Target, a metallopeptidase from the TACK group of archaea (possibly one domain of it): MKLVISRDSYFKAYIVYLILNGNVEYALNLLSKYHNISPPRVRVKRVKGCSRALAVYSLRDKTIYIQSGEYYSNPFVILHEYYHHLRNYGGVHRGTEYKADEYALDFINEYRRVVKSLV
Starting binder, a 90-residue minibinder: DEEEVEIDIEELEEAMDKIIKRVKNKKKKKKLKKAKKKVMKAFKKGKSKKKQARALRNFLNFKEVKKFKDDDGYYDRLFQVLFILEISQQ

This is the structural model for those sequences.
């Protein structure tokens, strides 16, 4: 079967698909290669003082801490925190929590669009 | 711009063969060869995309296959085929 899709749409949708299937580290390696930066670490661990957040990005050790295993395959949580890692490299990725949400939603909306266009 | 994404059966088989070749344990390699045969049968007989995806997912779930998901492009190529199959059956 043939699938006709833009490279950007395919890439974003594939990243989301990888995360949904528990391939988070590989997804972030691909994404970091795309951005030409070093990938962050990902760990499932509670971070002291951050009990309300679903995940936390630590700049000190460049690690995304997922506060509970149930969030490990959540693309929004992962990509939101990845944006904070990405913004450490400057440029057009300067931002706040709004930009982190926007980044994550861009990928997720593209995945949803790709899935719907094939049905 | 847009590009065509299609499943190449020869590339599918090659990717599985390359991964199997790296497995040293003879019992595990034999099990993987059986799993590969089920994948190839599903594609060559034109079984449903759901059955093709299930067979391919079973191959990809072996620990010996998962070892290589960060090493080269063969695991990624197979996982992209799985992605295409699963998004195409919606």
């Amino acid at each position: 079967m043939k699938l006709v899709i833009s490279r950007d749409s395919y890439f974003k949708a594939y990243i989301v698909y990888l995360i949904l299937n528990g391939n988070v580290e590989y997804a972030l390696n691909l994404l970091s290669k795309y951005h030409n930066i070093s990938p962050p670490r990902v760990r499932v661990k509670r971070v002291k003082g951050c009990s309300r957040a679903l995940a936390v990005y630590s700049l000190r050790d460049k690690t995304i801490y997922i506060q509970s295993g149930e969030y490990y395959s959540n693309p929004f949580v992962i990509l939101h925190e990845y944006y904070h890692h990405l913004r450490n490299y400057g440029g057009v990725h300067r931002g706040t929590e709004y930009k982190a949400d926007e980044y994550a939603l861009d990928f997720i909306n593209e995945y949803r669009r790709v899935v719907k266009s094939l049905v | 711009d847009e590009e065509e994404v299609e499943i190449d059966i020869e590339e599918l088989e090659e990717a599985m063969d390359k991964i199997i070749k790296r497995v040293k344990n003879k019992k595990k390699k034999k099990k993987l060869k059986k799993a590969k045969k089920k994948v190839m049968k599903a594609f060559k007989k034109g079984k449903s995309k759901k059955k093709q995806a299930r067979a391919l997912r079973n191959f990809l779930n072996f620990k010996e296959v998962k070892k290589f998901k960060d090493d080269d492009g063969y695991y990624d190529r197979l996982f992209q085929v799985l992605f295409i199959l699963e998004i195409s059956q919606q």

The binding labels in these notes rest on how computed structures of each complex scored at the interface; neither the structures nor the outcomes were measured, and whether any design really binds is unknown.

The site on the target combined a short N-terminal stretch (M1 to R7), a helix lined with tyrosines (Y10, Y14, Y17, with A13, L18 and N21), a second helical patch around Y26, N29 and K33, and part of the C-terminal helix near L118. It was largely apolar and aromatic, with positive charge at K2, R7 and K33.

In the starting model, the binder's first strand paired with the target's strand: E3 and V5 made backbone hydrogen bonds with I5 and L3, while the side chains of E3 and E4 formed salt bridges with R7 and K2. The binder's last helix lay along the tyrosines through F79, Q80 and F83, with I87 reaching the C-terminal helix. This design was the first incumbent.

The first variant was L82T+I84V, two mutations in the last helix. L82 had touched the target's Y17 only lightly, and I84 had done the same with Y10. Binding strength for the L82T+I84V variant was predicted to be lower than for the incumbent, which stayed in place. T82 kept its light touch on Y17, and V84 lightly met M1, L3 and Y10, but E2 lost I5 and I87 lost V115. Both new side chains offered less apolar surface, a possible reason; the two effects could not be separated.

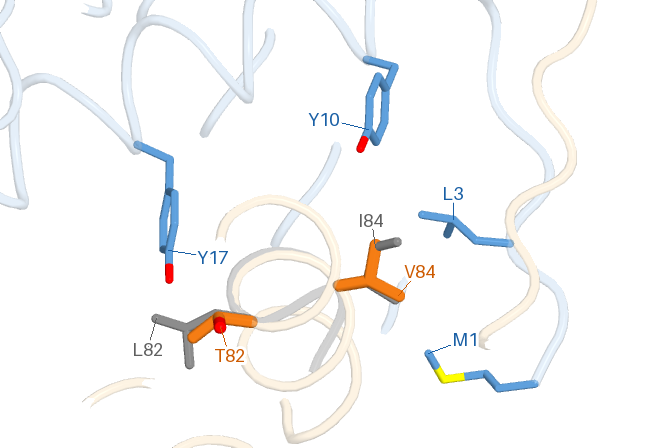
Close-up of L82T+I84V, with the old side chains in gray, the new ones in orange and the target's M1, L3, Y10 and Y17 in blue. Throughout, dashed lines are the polar contacts of just the one model drawn; the description keeps to bonds found in a majority of the models.

Next came F83Q. F83 sat mid-helix against the target's Y10, A13, Y14 and Y17. As a result of F83Q, much of the predicted affinity toward the target was lost, and F83 was kept. The model no longer gave a dependable placement for Q83, so no new contacts could be read. The likely reason was polarity: glutamine has no aromatic ring and is a poor replacement for phenylalanine among tyrosines and an alanine.

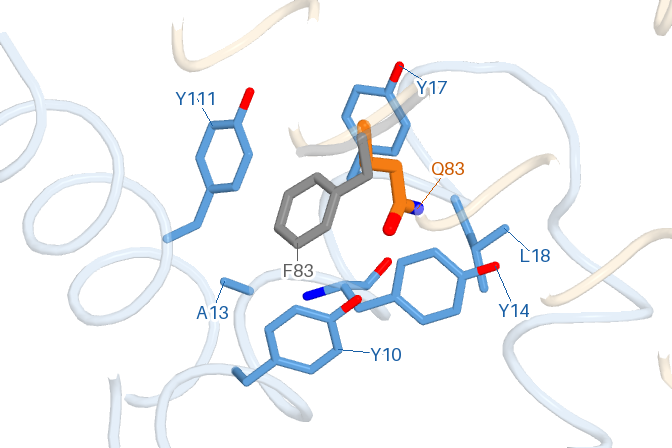
Close-up of F83Q, laid onto the earlier design's pose, with the target's Y10, A13, Y14, Y17, L18 and Y111.

The F83W+I87Y variant changed the same phenylalanine together with I87, one turn further along, which had packed against V115 and L118 of the target's C-terminal helix. Relative to the incumbent, F83W+I87Y greatly weakened the modelled association with the target, and neither mutation was carried forward. Neither new side chain could be placed with any certainty. Both were larger than the residues they replaced, so crowding may have contributed, though the pair did not show which one mattered.

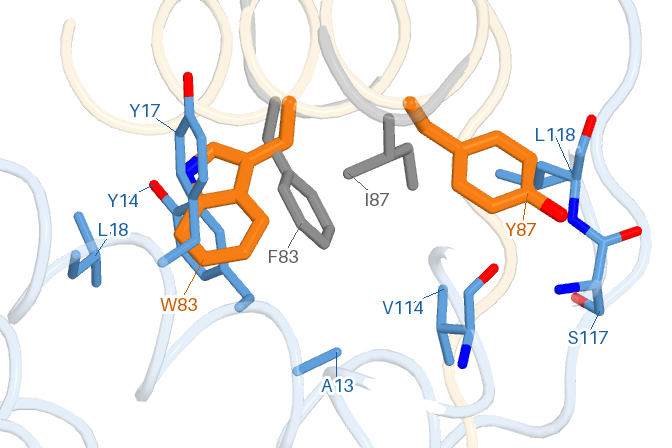
Close-up of F83W+I87Y, laid onto the earlier design's pose, with the target's A13, Y14, Y17, L18, V114, S117 and L118.

V5F fell in the first strand, where V5 had paired with L3 through its backbone and rested its side chain on the same residue. Binding strength for the V5F variant was predicted to be higher than for the incumbent, and F5 became part of the new incumbent. The backbone hydrogen bond with L3 remained, while the larger ring reached I5, R7 and Y10. The extra apolar, aromatic surface probably explained the gain.

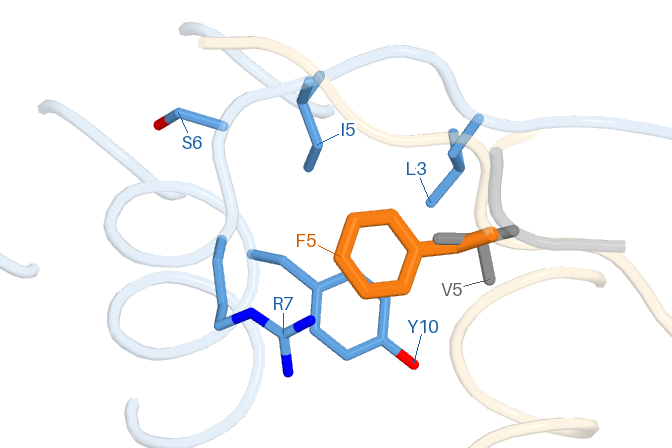
Close-up of V5F, with the target's L3, I5, S6, R7 and Y10.

E2Q+L82A paired a mutation in the N-terminal loop with one in the last helix. E2 had packed on V4 and I5; L82 had only grazed Y17. As a result of E2Q+L82A, predicted affinity toward the target was lost by a wide margin, and the incumbent stood. Neither residue had a trustworthy position in the new model. One mutation removed a negative charge near a basic stretch of target and the other removed apolar bulk; either could have contributed.

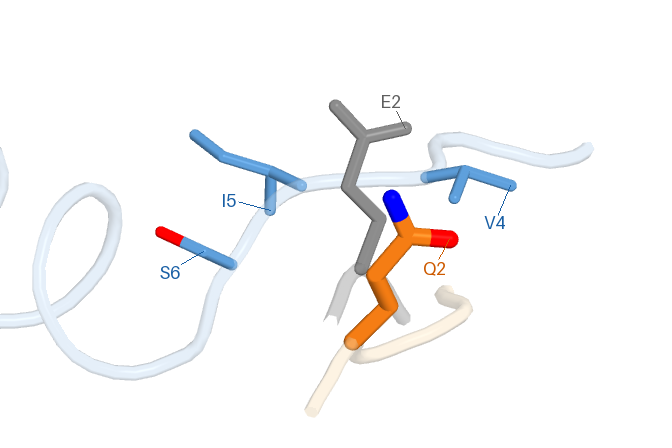
Close-up of E2Q from the E2Q+L82A variant, with the target's V4, I5 and S6.

F5A returned to the strand position, where F5 now covered I5, R7 and Y10. Relative to the incumbent, F5A greatly weakened the computed association with the target, so F5 stayed. A5 kept the backbone hydrogen bond with L3, but its side chain met only L3, and I84 lost its own contact there. With the backbone bond intact, the missing side-chain surface was the likeliest cause.

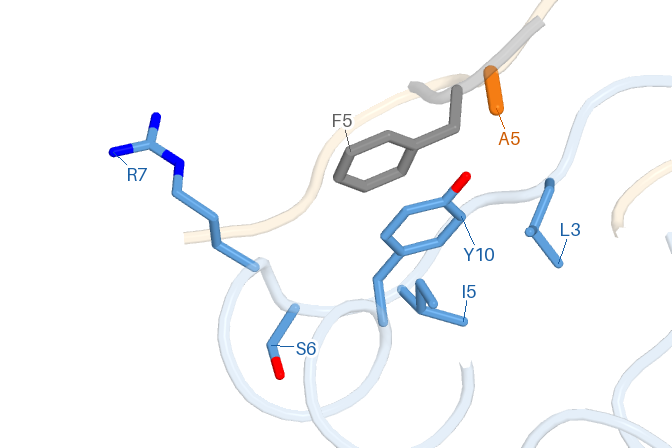
Close-up of F5A, with the target's L3, I5, S6, R7 and Y10.

E2V tested the loop position alone; E2 still lay against V4 and I5. Binding strength for the E2V variant was predicted to be lower than for the incumbent, and E2 was retained. V2 met the same two residues, and F5 even gained a contact with L3, so the contacts did not explain the drop. Loss of a negative charge near K2 and R7 was one possibility.

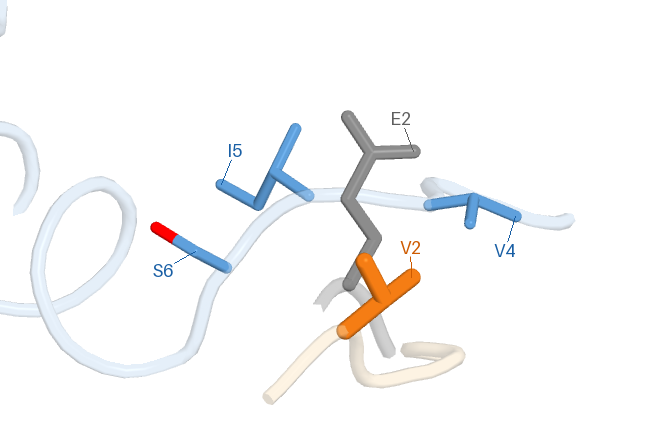
Close-up of E2V, with the target's V4, I5 and S6.

L85W enlarged a last-helix residue that had made only slight contact with M1. As a result of L85W, much of the predicted affinity toward the target was lost, and L85 was kept. W85 did pack more firmly on M1, but E86 came away from Y17 and I87 from L3. The bulky ring may have disturbed its neighbours, costing more than it added.

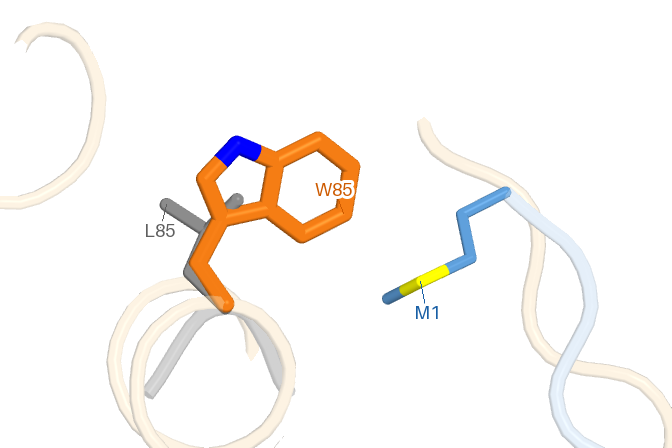
Close-up of L85W, with the target's M1.

I7K+R57S combined a loop residue that had brushed M1 with a residue on the third helix. R57 had hydrogen-bonded to Y17 and N21. Relative to the incumbent, I7K+R57S greatly weakened the modelled association with the target, and both mutations were dropped. Neither K7 nor S57 settled into a reliable position. Serine is too short to replace arginine's long, charged side chain, which may have mattered, but the I7K mutation could equally have done the damage.

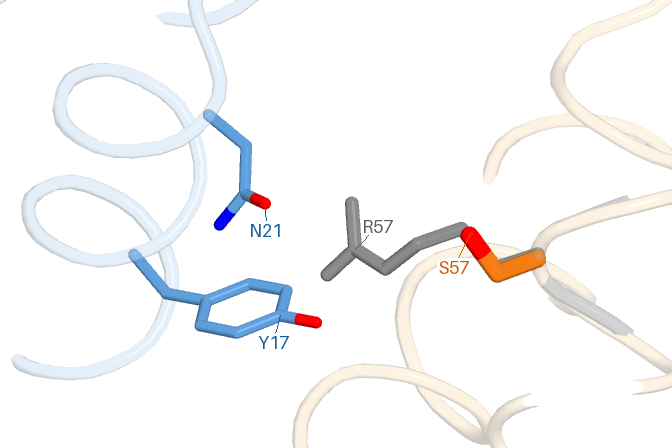
Close-up of R57S from the I7K+R57S variant, laid onto the earlier design's pose, with the target's Y17 and N21.

I84W altered a residue that in the incumbent packed on M1 and L3. Binding strength for the I84W variant was predicted to be far lower than for the incumbent, so I84 remained. W84 still met L3 but not M1, while F5 lost I5 and K49 lost M1. As with L85W, excess size was a plausible reason.

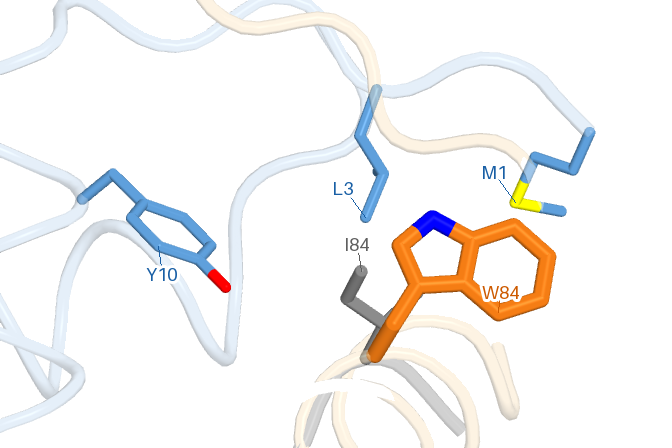
Close-up of I84W, with the target's M1, L3 and Y10.

K69E+D70N changed two neighbours in the loop before the last helix. K69 had hydrogen-bonded to N23, and D70 had lightly touched Y26 and N29. As a result of K69E+D70N, predicted affinity toward the target was gained, and both mutations entered the incumbent. E69 packed on Y26, and N70 lightly touched Y26, N29 and K33. Y75 also reached Y26 and F79 reached N23, though I84 lost L3. Replacing a lysine with an acid in the neighbourhood of K33 may have eased charge repulsion; the separate contributions stayed unknown.

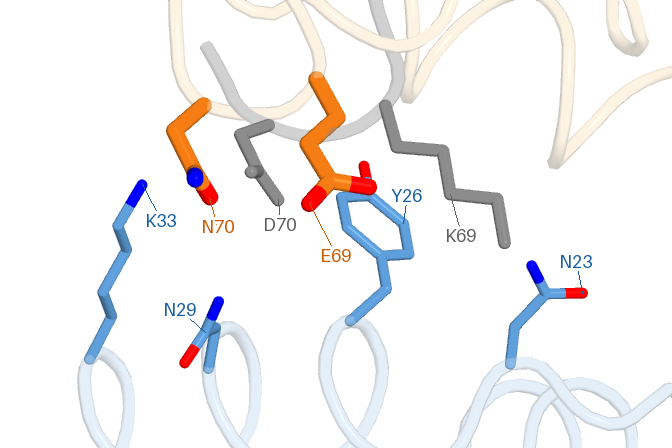
Close-up of K69E+D70N, with the target's N23, Y26, N29 and K33.

Q80L+L85V changed two last-helix residues. Q80 had hydrogen-bonded to Y10 and packed on Y10 and Y14, whereas L85 had no steady contact with the target. Relative to the incumbent, Q80L+L85V greatly weakened the predicted association with the target, and neither was adopted. The model left both new side chains without a dependable placement. Leucine cannot make a side-chain hydrogen bond, so losing the one to Y10 was a reasonable suspect, but not an isolated one.

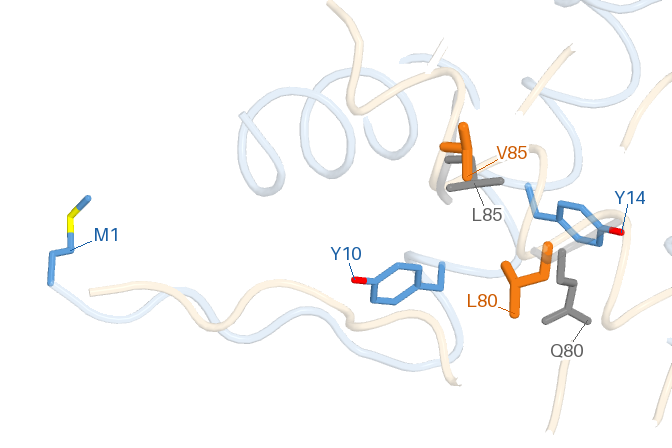
Close-up of Q80L+L85V, with the target's M1, Y10 and Y14.

F5Y kept a ring at the strand position, where F5 had packed on I5, R7 and Y10. Binding strength for the F5Y variant was predicted to be about level with the incumbent, which kept F5. Y5 held the backbone hydrogen bond with L3 and still packed on I5 and Y10, though no longer on R7. The preserved aromatic ring probably accounted for the similar result.

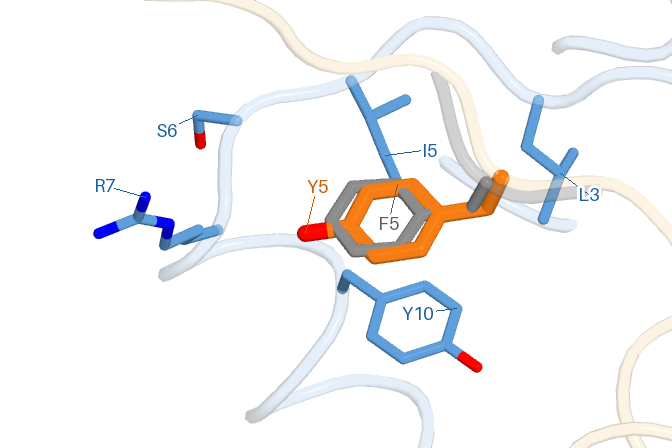
Close-up of F5Y, with the target's L3, I5, S6, R7 and Y10.

F5I put a branched aliphatic side chain at that same position, in place of the ring over I5, R7 and Y10. As a result of F5I, some predicted affinity toward the target was lost, and F5 stayed again. I5 kept the backbone bond with L3 and packed on L3 and Y10, but not on the target's I5 or R7. The binder's I7 gained a backbone hydrogen bond with M1, while I87 lost L3. The smaller, non-aromatic side chain probably covered too little.

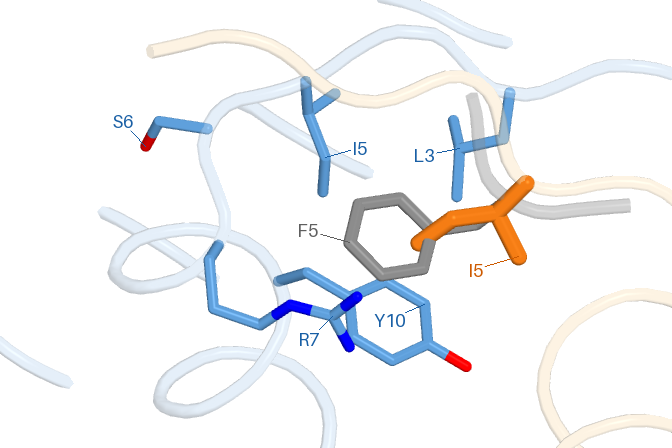
Close-up of F5I, with the target's L3, I5, S6, R7 and Y10.

F79M lay near the start of the last helix, where F79 had packed on Y17, L18 and N23. Relative to the incumbent, F79M strengthened the computed association with the target, and M79 was carried forward. M79 packed on Y26 instead, and D76 lost its hydrogen bond to Y14. Fewer contacts accompanied a better prediction, so the contacts did not explain the gain; methionine's flexibility may have helped it fit against Y26.

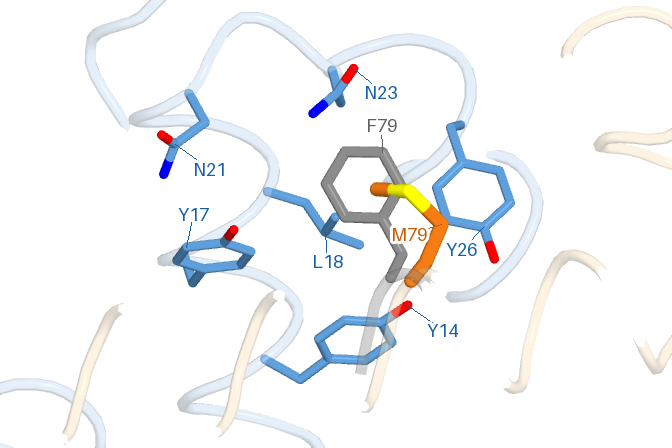
Close-up of F79M, with the target's Y14, Y17, L18, N21, N23 and Y26.

E6I+M79E joined a loop mutation to one at the helix position just described. E6 had packed on K2, and M79 on Y26. Binding strength for the E6I+M79E variant was predicted to be far lower than for the incumbent, which was left unchanged. I6 still met K2 and E79 still met Y26, but E4 lost K2 and Q80 lost Y10. Removing an acid beside K2 and placing a charge where an apolar side chain had been were both unfavourable on paper, and the pair did not tell them apart.

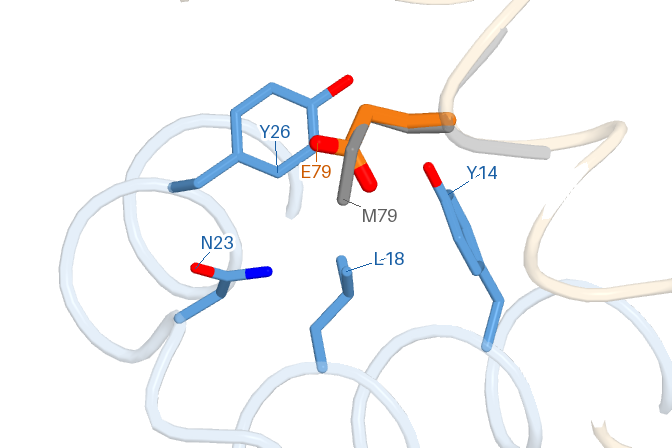
Close-up of M79E from the E6I+M79E variant, with the target's Y14, L18, N23 and Y26.

The overall best was therefore the starting design with V5F, K69E, D70N and F79M, predicted to bind far better than the start: DEEEFEIDIEELEEAMDKIIKRVKNKKKKKKLKKAKKKVMKAFKKGKSKKKQARALRNFLNFKEVKKFENDDGYYDRLMQVLFILEISQQ

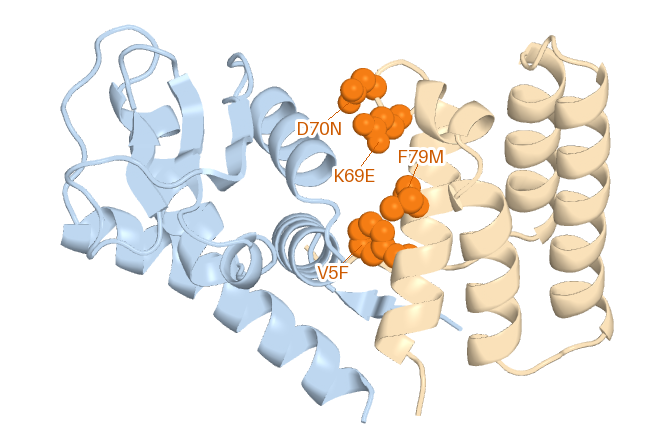
The whole final complex, with the target in pale blue, the binder in pale orange and the side chains that differ from the start as orange spheres.

Taken together, the predictions favored a binder that met this target in three places. Along the target's N-terminal strand, position 5 needed a large aromatic side chain: phenylalanine and tyrosine were about equal, isoleucine was worse and alanine far worse, even though each kept the backbone bond to L3. Around it, acids suited the basic K2 and R7. E3 and E4 made salt bridges there but were never varied; E2 did better than valine, and the case for E6 rested on a paired change.

Against the target's tyrosine helix, F83 appeared central, since glutamine alone was heavily penalized; tryptophan was tried there only alongside I87Y. Q80, with its hydrogen bond to Y10, looked worth keeping, as did R57, with its bonds to Y17 and N21, although both were tested only in pairs. Near Y26, methionine was favored over phenylalanine at position 79, and E69 with N70 was favored as a pair.

The clearest things to avoid were tryptophan at positions 84 and 85, where bulk seemed to cost neighbouring contacts, a polar side chain at position 83 and a small one at position 5. Contact counts alone were a poor guide: E2V kept its contacts and fell, while F79M lost some and rose.